# Designing a nanobody against tRNA (pseudouridine(54)-N(1))-methyltransferase

Target sequence: MSMILTLIWGENLQRRFAIIGHLAPSSGKLNLNDLAGGAGRMDVLVRAVNAALFVSHGIRRDTHVTLLLCGGPGPDRRIWFNGETLAGVRPDERSIAGQIKAILKRPVPPIGTFDEVTQGIFDTGGGLAETLSEWDREGVQLHVLDADGKALDSVVESERIGFLLSDHLPFTETEIQMTAELPRVSLGADWLQGHACVTIVHHGLDSR

Starting nanobody, numbered sequentially along the chain as shown: EVQLVESGGGLVQAGGSLRLSCVASGISLKDSPTAWYRQPPGNERDWVATILLEYTEYADSVKGRFTVSRDNAKNTLYLQMNSLEPEDTATYYCWDKEAQIWGQGTLVTVSS

Computed backbone of the complex, before any changes:
């Protein structure tokens, strides 16, 4: 049996989250003791990974998380956590941040080169534009989280459903323009932290 | 031509203040993440502060002492450095994400 699992009863469904870390470093030092106050809010991204991938006694094997690290220095970087194959990462923020720290010491890979650095964790170059192009080509039905969007219960679950989230900052004008043609989804009127957004999306989809 | 030019560095006594400027030409700083870094003598370049829109973030070593700001009309990034310590001695660089460029740097020397 391939390690890409297929459900016995039917299609293999995927949930993908892309989270923009506007100020999160794409290379260089990461101080694990200062994730909340001085690491470009890497703590926001790490909490979202934890919420997306881990349940009480396991890993959501249908879920992928891509962190878009945009804070520099140097080129944008993406770190992809593939829940289908992920192993060897504890379900806590420090363990997840430790994996990111090790990756940031490496040169940013070329766009289109996905280097598996630990089982289920991939390092690659690029940012939002590359993610949009790649996910469109892969048939991901991507939705942008937006307070003015349609209610989550109106979203039709597809074979590959995706959600784009910002970190603690709003989407930039450039990011809004790049995603203008994508459907917007609301989780309510209040601004929620990214990990809470991920949890609500999972709950809404799980309850169908 | 896209360019970032830092100025305002110099020699200052411990406890003193300096204000650094970074003037951009050929690109607008308004909607781009723009940052200050510093390179102490013989060491790697360290992150100091970043501004994006109205949001700022600081390295723990400078919080409460340094303030980053931007004047959009002048297309200029500033770093106000107060309560300077000898450990703040470094060449200070600005960096702009949209252009992926660095300035040439301005030297700050803090004497005891």

Nothing here has been tested at the bench: all structures and all effects on binding are computed predictions.

## CDR2 and CDR3 near the target's loops

What happens when p.Glu57Asp, p.Tyr58Trp and p.Lys97Arg are made together in the starting nanobody? In CDR2, Glu57 lies against the target's Leu23 and Arg41 and hydrogen-bonds to its His168, while Tyr58 only grazes Gly37 and Gly38. In CDR3, Lys97 rests on the target's Cys70 and forms a salt bridge with Asp76.

The variant ranks about level with the template, meaning the best design so far, and is set aside. Asp57 trades the glutamate's contacts for a hydrogen bond to the target's Gly40 backbone, and Trp58 stays marginal. Arg97 keeps the lysine's contacts and adds a hydrogen bond to the Cys70 backbone. Elsewhere, the binder's Asp31 gains one to the target's Thr174 backbone. Preserving both charges may explain the tolerance, though gains and losses could also cancel.

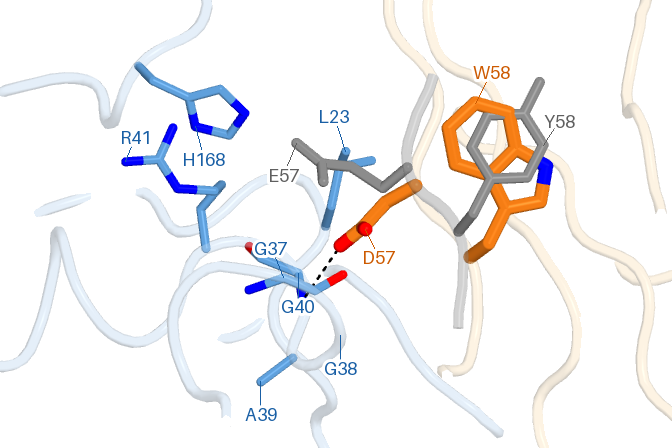
Substitutions p.Glu57Asp and p.Tyr58Trp near the target's Leu23, Gly40, Arg41 and His168, with old side chains in gray, new ones in orange and target residues in blue. Only one of the repeated predictions is pictured each time, with dashes for its possible hydrogen bonds; the description keeps to bonds found in a majority of the models.

What does p.Leu53Arg do at a CDR2 position that has no lasting contact with the target? The ranking is essentially unchanged, and the template keeps Leu53. The long arginine just brushes the target's Pro170 and Thr172, while the binder's Lys63 loses its hydrogen bond to the target's Gly37 backbone. The new charge appears to find no useful partner.

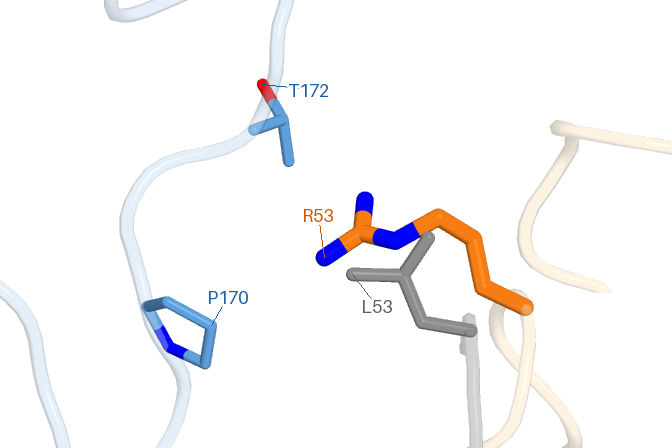
Substitution p.Leu53Arg with the target's Pro170 and Thr172.

How does the nanobody respond to p.Thr50Val, p.Glu57Pro and p.Lys97Val together? Thr50 in CDR2 sits against the target's Leu23, Glu57 touches Leu23, Arg41 and His168, and Lys97 contacts Cys70 and Asp76.

This variant ranks far lower and is dropped. It has no reliably predicted placement on the target, so its contacts cannot be read. Valine cannot form a salt bridge, and proline both removes the carboxylate and constrains the backbone. Either could be costly, but no single substitution can be blamed.

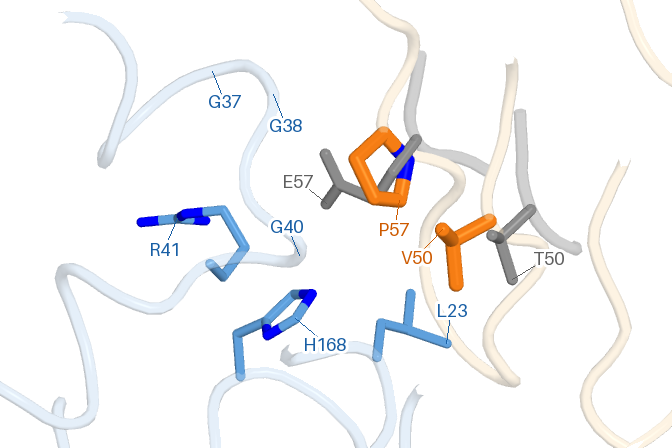
Substitutions p.Glu57Pro and p.Thr50Val, superimposed on the template's pose near the target's Leu23, Arg41 and His168.

What is the effect of p.Tyr58Met, which replaces the ring that skims the target's Gly37 and Gly38? The variant ranks much the same, so Tyr58 stays. Methionine makes only a glancing contact with Gly37. With tyrosine and methionine scoring alike, an aromatic ring seems unnecessary here.

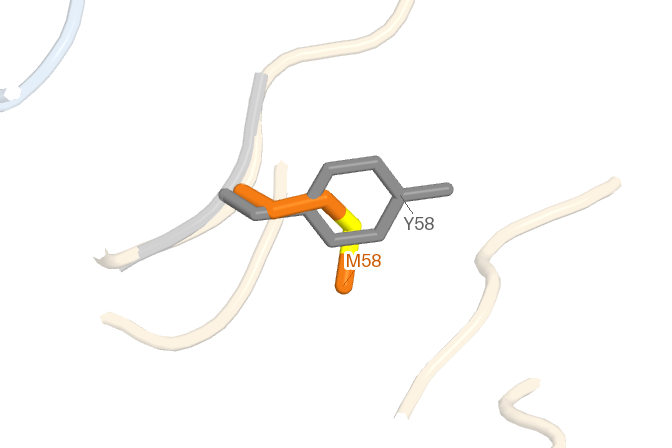
Substitution p.Tyr58Met, with no target residue close enough to be drawn.

## Side chains facing His168, Asp76 and Leu23

What follows from p.Glu57Ala, which shortens the binder side chain that meets the target's Leu23, Arg41 and His168? The design ranks far lower, and the template is retained. No trustworthy complex is predicted. Because this substitution is made alone, it shows that the prediction depends on position 57. A methyl group presumably cannot replace the glutamate's reach or its hydrogen bonding.

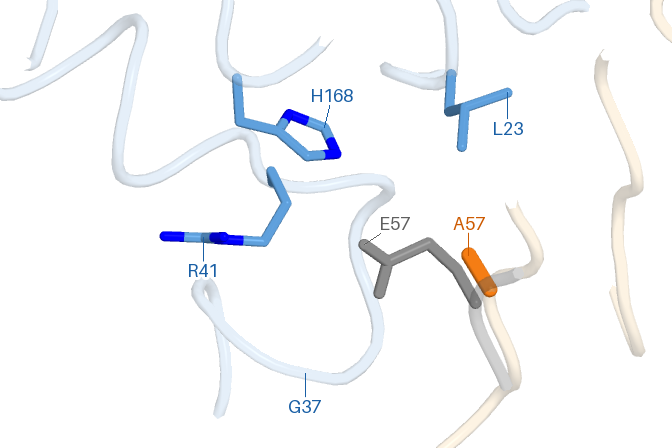
Substitution p.Glu57Ala with the target's Leu23, Gly37, Arg41 and His168.

And what of p.Lys97Glu, at the binder residue that lies on the target's Cys70 and pairs with Asp76? A far lower rank results, again without a dependable binding arrangement, and Lys97 stays. The likely cause is that an attraction becomes a repulsion, with a carboxylate now facing Asp76. That fits the earlier variants, in which arginine is tolerated and valine belongs to a combination that falls sharply.

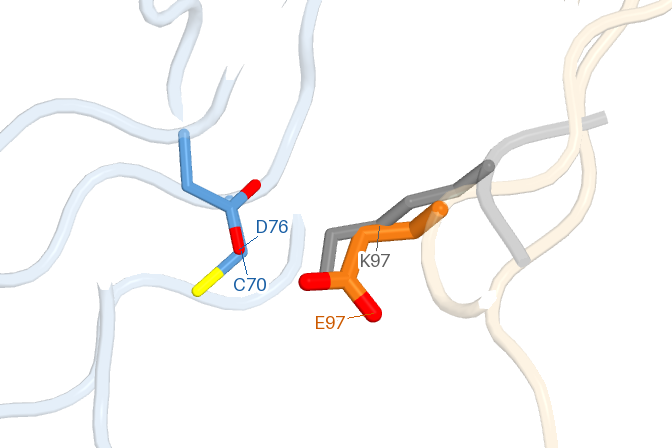
Substitution p.Lys97Glu with the target's Cys70 and Asp76.

How does p.Leu52Lys fare, given that Leu52 in CDR2 nestles against the target's His22 and Leu23? It ranks far below the template and is discarded. The model cannot place this variant with confidence. Leucine offers a compact nonpolar surface to these residues, whereas lysine probably brings a charge that is costly to shield from water.

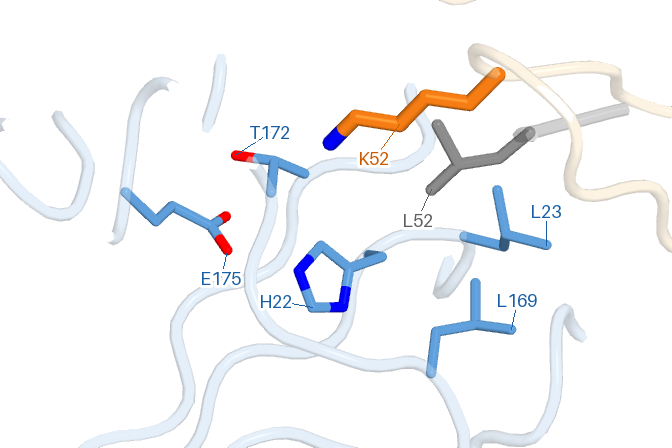
Substitution p.Leu52Lys with the target's His22, Leu23, Leu169, Thr172 and Glu175.

What changes with p.Glu57Leu, which puts a nonpolar side chain of similar size where glutamate contacts the target's Leu23, Arg41 and His168? The variant ranks lower, though less drastically than with alanine, and Glu57 stays.

Leu57 touches the target's Leu23 and Gly40 but has neither the His168 hydrogen bond nor the Arg41 contact. The binder's Lys63 also loses its hydrogen bond to the target's Gly37. Bulk seems to recover part of what alanine loses. Since the variant containing aspartate holds its rank, a carboxylate able to hydrogen-bond nearby probably supplies the rest.

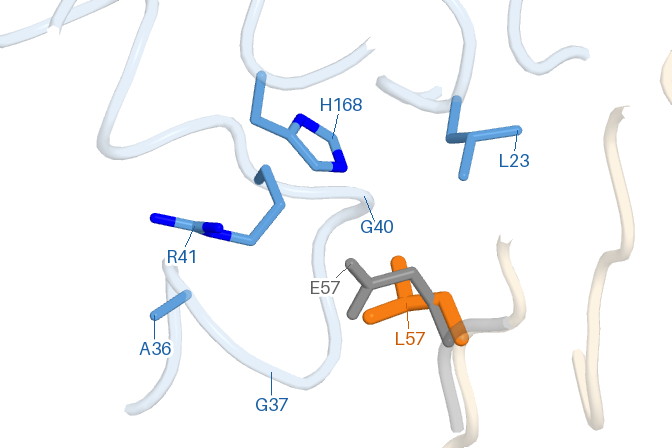
Substitution p.Glu57Leu with the target's Leu23, Gly40, Arg41 and His168.

## CDR2 around Pro170 and Gly37

What does a larger ring do in p.Tyr55Trp, where the binder's tyrosine lies against the target's Leu169 and Pro170? The rank hardly moves, and the template keeps tyrosine. Tryptophan covers the same residues. Aromatic faces sit well against proline and leucine, and the smaller ring may already cover the useful surface.

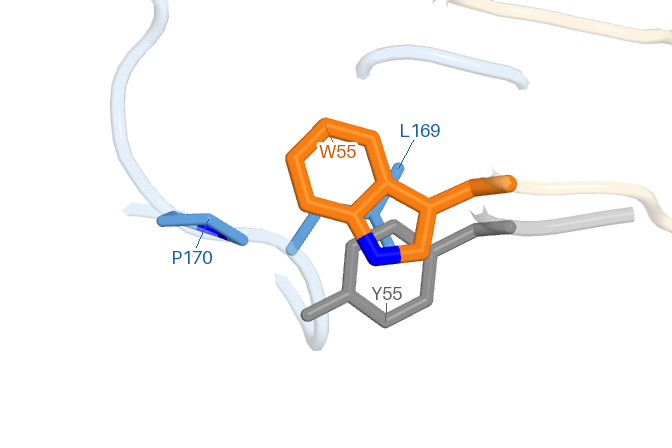
Substitution p.Tyr55Trp with the target's Leu169 and Pro170.

How does p.Leu53Gln compare, placing a neutral polar group where the binder's leucine makes no regular target contact? This variant ranks higher and becomes the template. Gln53 has no regular contact either, so the contacts do not explain the gain. Glutamine may suit an exposed loop position better than leucine, but arginine brings no gain here, so polarity alone is not the answer.

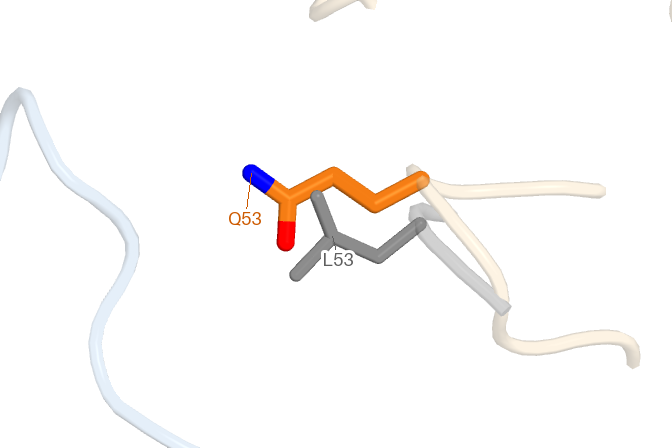
Substitution p.Leu53Gln, with no target residue near enough to show.

With Gln53 in place, what comes of p.Ala59Gly, at a CDR2 residue that only skirts the target's Gly37 and Gly38? The two designs rank about equally, and Ala59 is kept. Glycine makes the same faint contacts, which suggests that the methyl group contributes little.

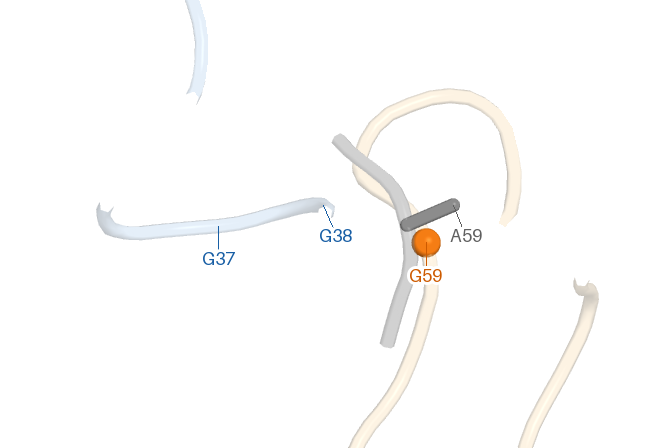
Substitution p.Ala59Gly with the target's Gly37 and Gly38.

What does p.Tyr55Trp do on the Gln53 template, where Tyr55 still rests on the target's Leu169 and Pro170? Once more it ranks alongside the template and is not adopted. Trp55 contacts the same pair, so the two rings appear interchangeable in both backgrounds.

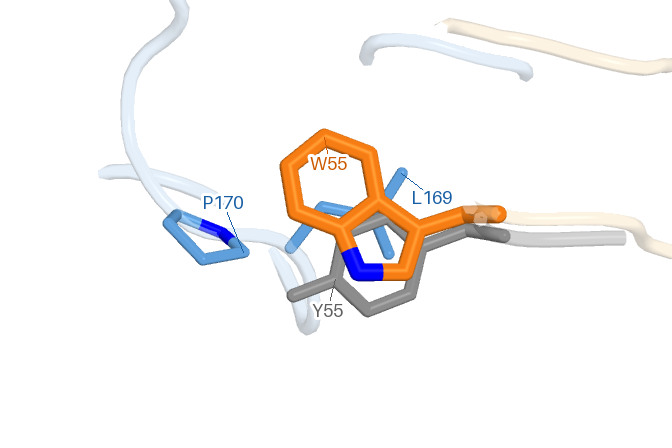
Substitution p.Tyr55Trp in the Gln53 background, with the target's Leu169 and Pro170.

## The rim and the Leu23 and Leu169 patches

What is the combined effect of p.Glu54Asp, p.Tyr58Met and p.Glu98Tyr? Neither Glu54 in CDR2 nor Glu98 in CDR3 has a persistent target contact, and Tyr58 just grazes the target's Gly37.

The variant ranks higher, and all three substitutions pass into the template. Asp54 and Tyr98 also lack persistent contacts, and Met58 stays marginal. The differences appear elsewhere. The binder's Trp47 now touches the target's Ala39, and the binder's Asp60 forms a backbone-to-backbone hydrogen bond with Gly37. Asp60 also stops pressing against the like-charged Asp34 of the target, while Glu57 loses its contact with Arg41.

A small shift in how the nanobody sits may account for the gain. No one substitution can take the credit, and p.Tyr58Met alone makes no clear difference on the starting template.

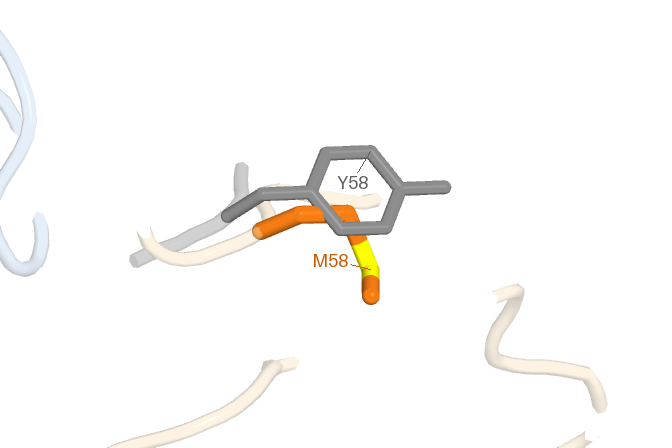
Substitution p.Tyr58Met from this combination, with no target residue within drawing distance.

What happens when p.Tyr55Glu puts an acid in place of the ring that covers the target's Leu169 and Pro170? The rank is lower, so Tyr55 remains. Glu55 still reaches Leu169 but no longer Pro170, and the binder's Trp47 loses its contact with the target's Ala39. Taken with the tryptophan results, this suggests that the patch prefers a broad, largely nonpolar face to a flexible charged chain.

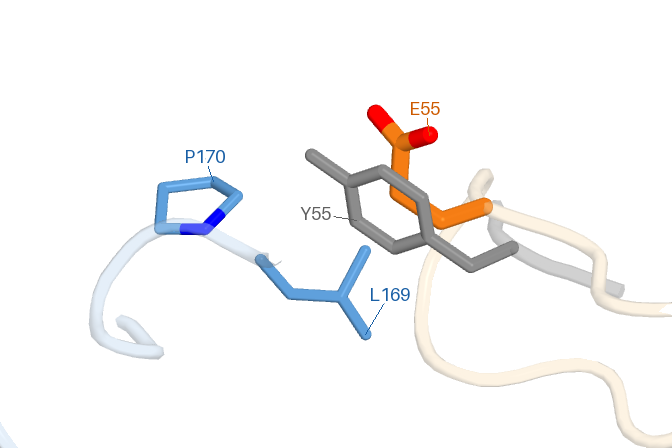
Substitution p.Tyr55Glu with the target's Leu169 and Pro170.

What results from p.Thr50Ser, which removes a methyl group from a binder residue touching the target's Leu23? The variant ranks higher and takes over as the template. Ser50 still contacts Leu23, and the binder's framework residue Glu44 now lies against the target's Lys29. The smaller, unbranched side chain may let the surfaces settle together more comfortably, although the contacts do not establish this. Branched valine appears here only in combination, so it offers no independent test.

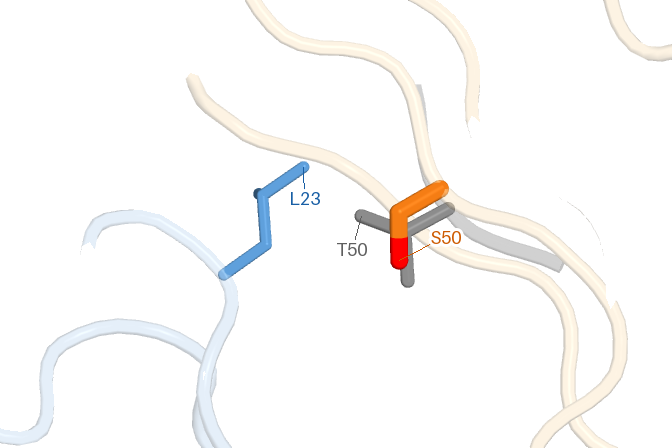
Substitution p.Thr50Ser with the target's Leu23.

## What the target wants from a binder

The best design overall carries p.Thr50Ser, p.Leu53Gln, p.Glu54Asp, p.Tyr58Met and p.Glu98Tyr. It ranks far higher than the starting nanobody, and its interface is predicted with confidence.

Final sequence: EVQLVESGGGLVQAGGSLRLSCVASGISLKDSPTAWYRQPPGNERDWVASILQDYTEMADSVKGRFTVSRDNAKNTLYLQMNSLEPEDTATYYCWDKYAQIWGQGTLVTVSS

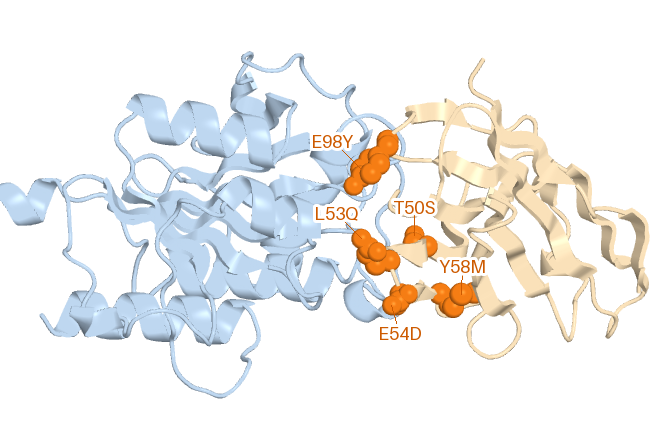
The whole final complex, with the target in pale blue, the binder in pale orange and side chains that differ from the start as orange spheres.

The predictions favor keeping the main CDR contacts. Binder position 52 suits a nonpolar leucine against the target's His22 and Leu23, and position 55 an aromatic ring over Leu169 and Pro170. Position 57 favors an acid, with the final glutamate touching Leu23 and hydrogen-bonding to His168 and the Gly40 backbone. Position 97 favors a positive charge facing Asp76, and position 50 prefers serine to threonine beside Leu23.

Other contacts persist in the models but are untested by substitution. The binder's Tyr37, Trp95 and Trp102 gather around the target's Pro73, and Gln100 hydrogen-bonds to the Gly74 backbone. The binder's Trp47 covers the target's Gly38 and Ala39, while its Asp46 forms a salt bridge with Lys29.

The predicted gains come from that small trim at position 50 and from the rim, with glutamine at 53 and the combination of Asp54, Met58 and Tyr98. The predictions argue against lysine at 52, an acid at 55 or 97, and a nonpolar replacement for Glu57.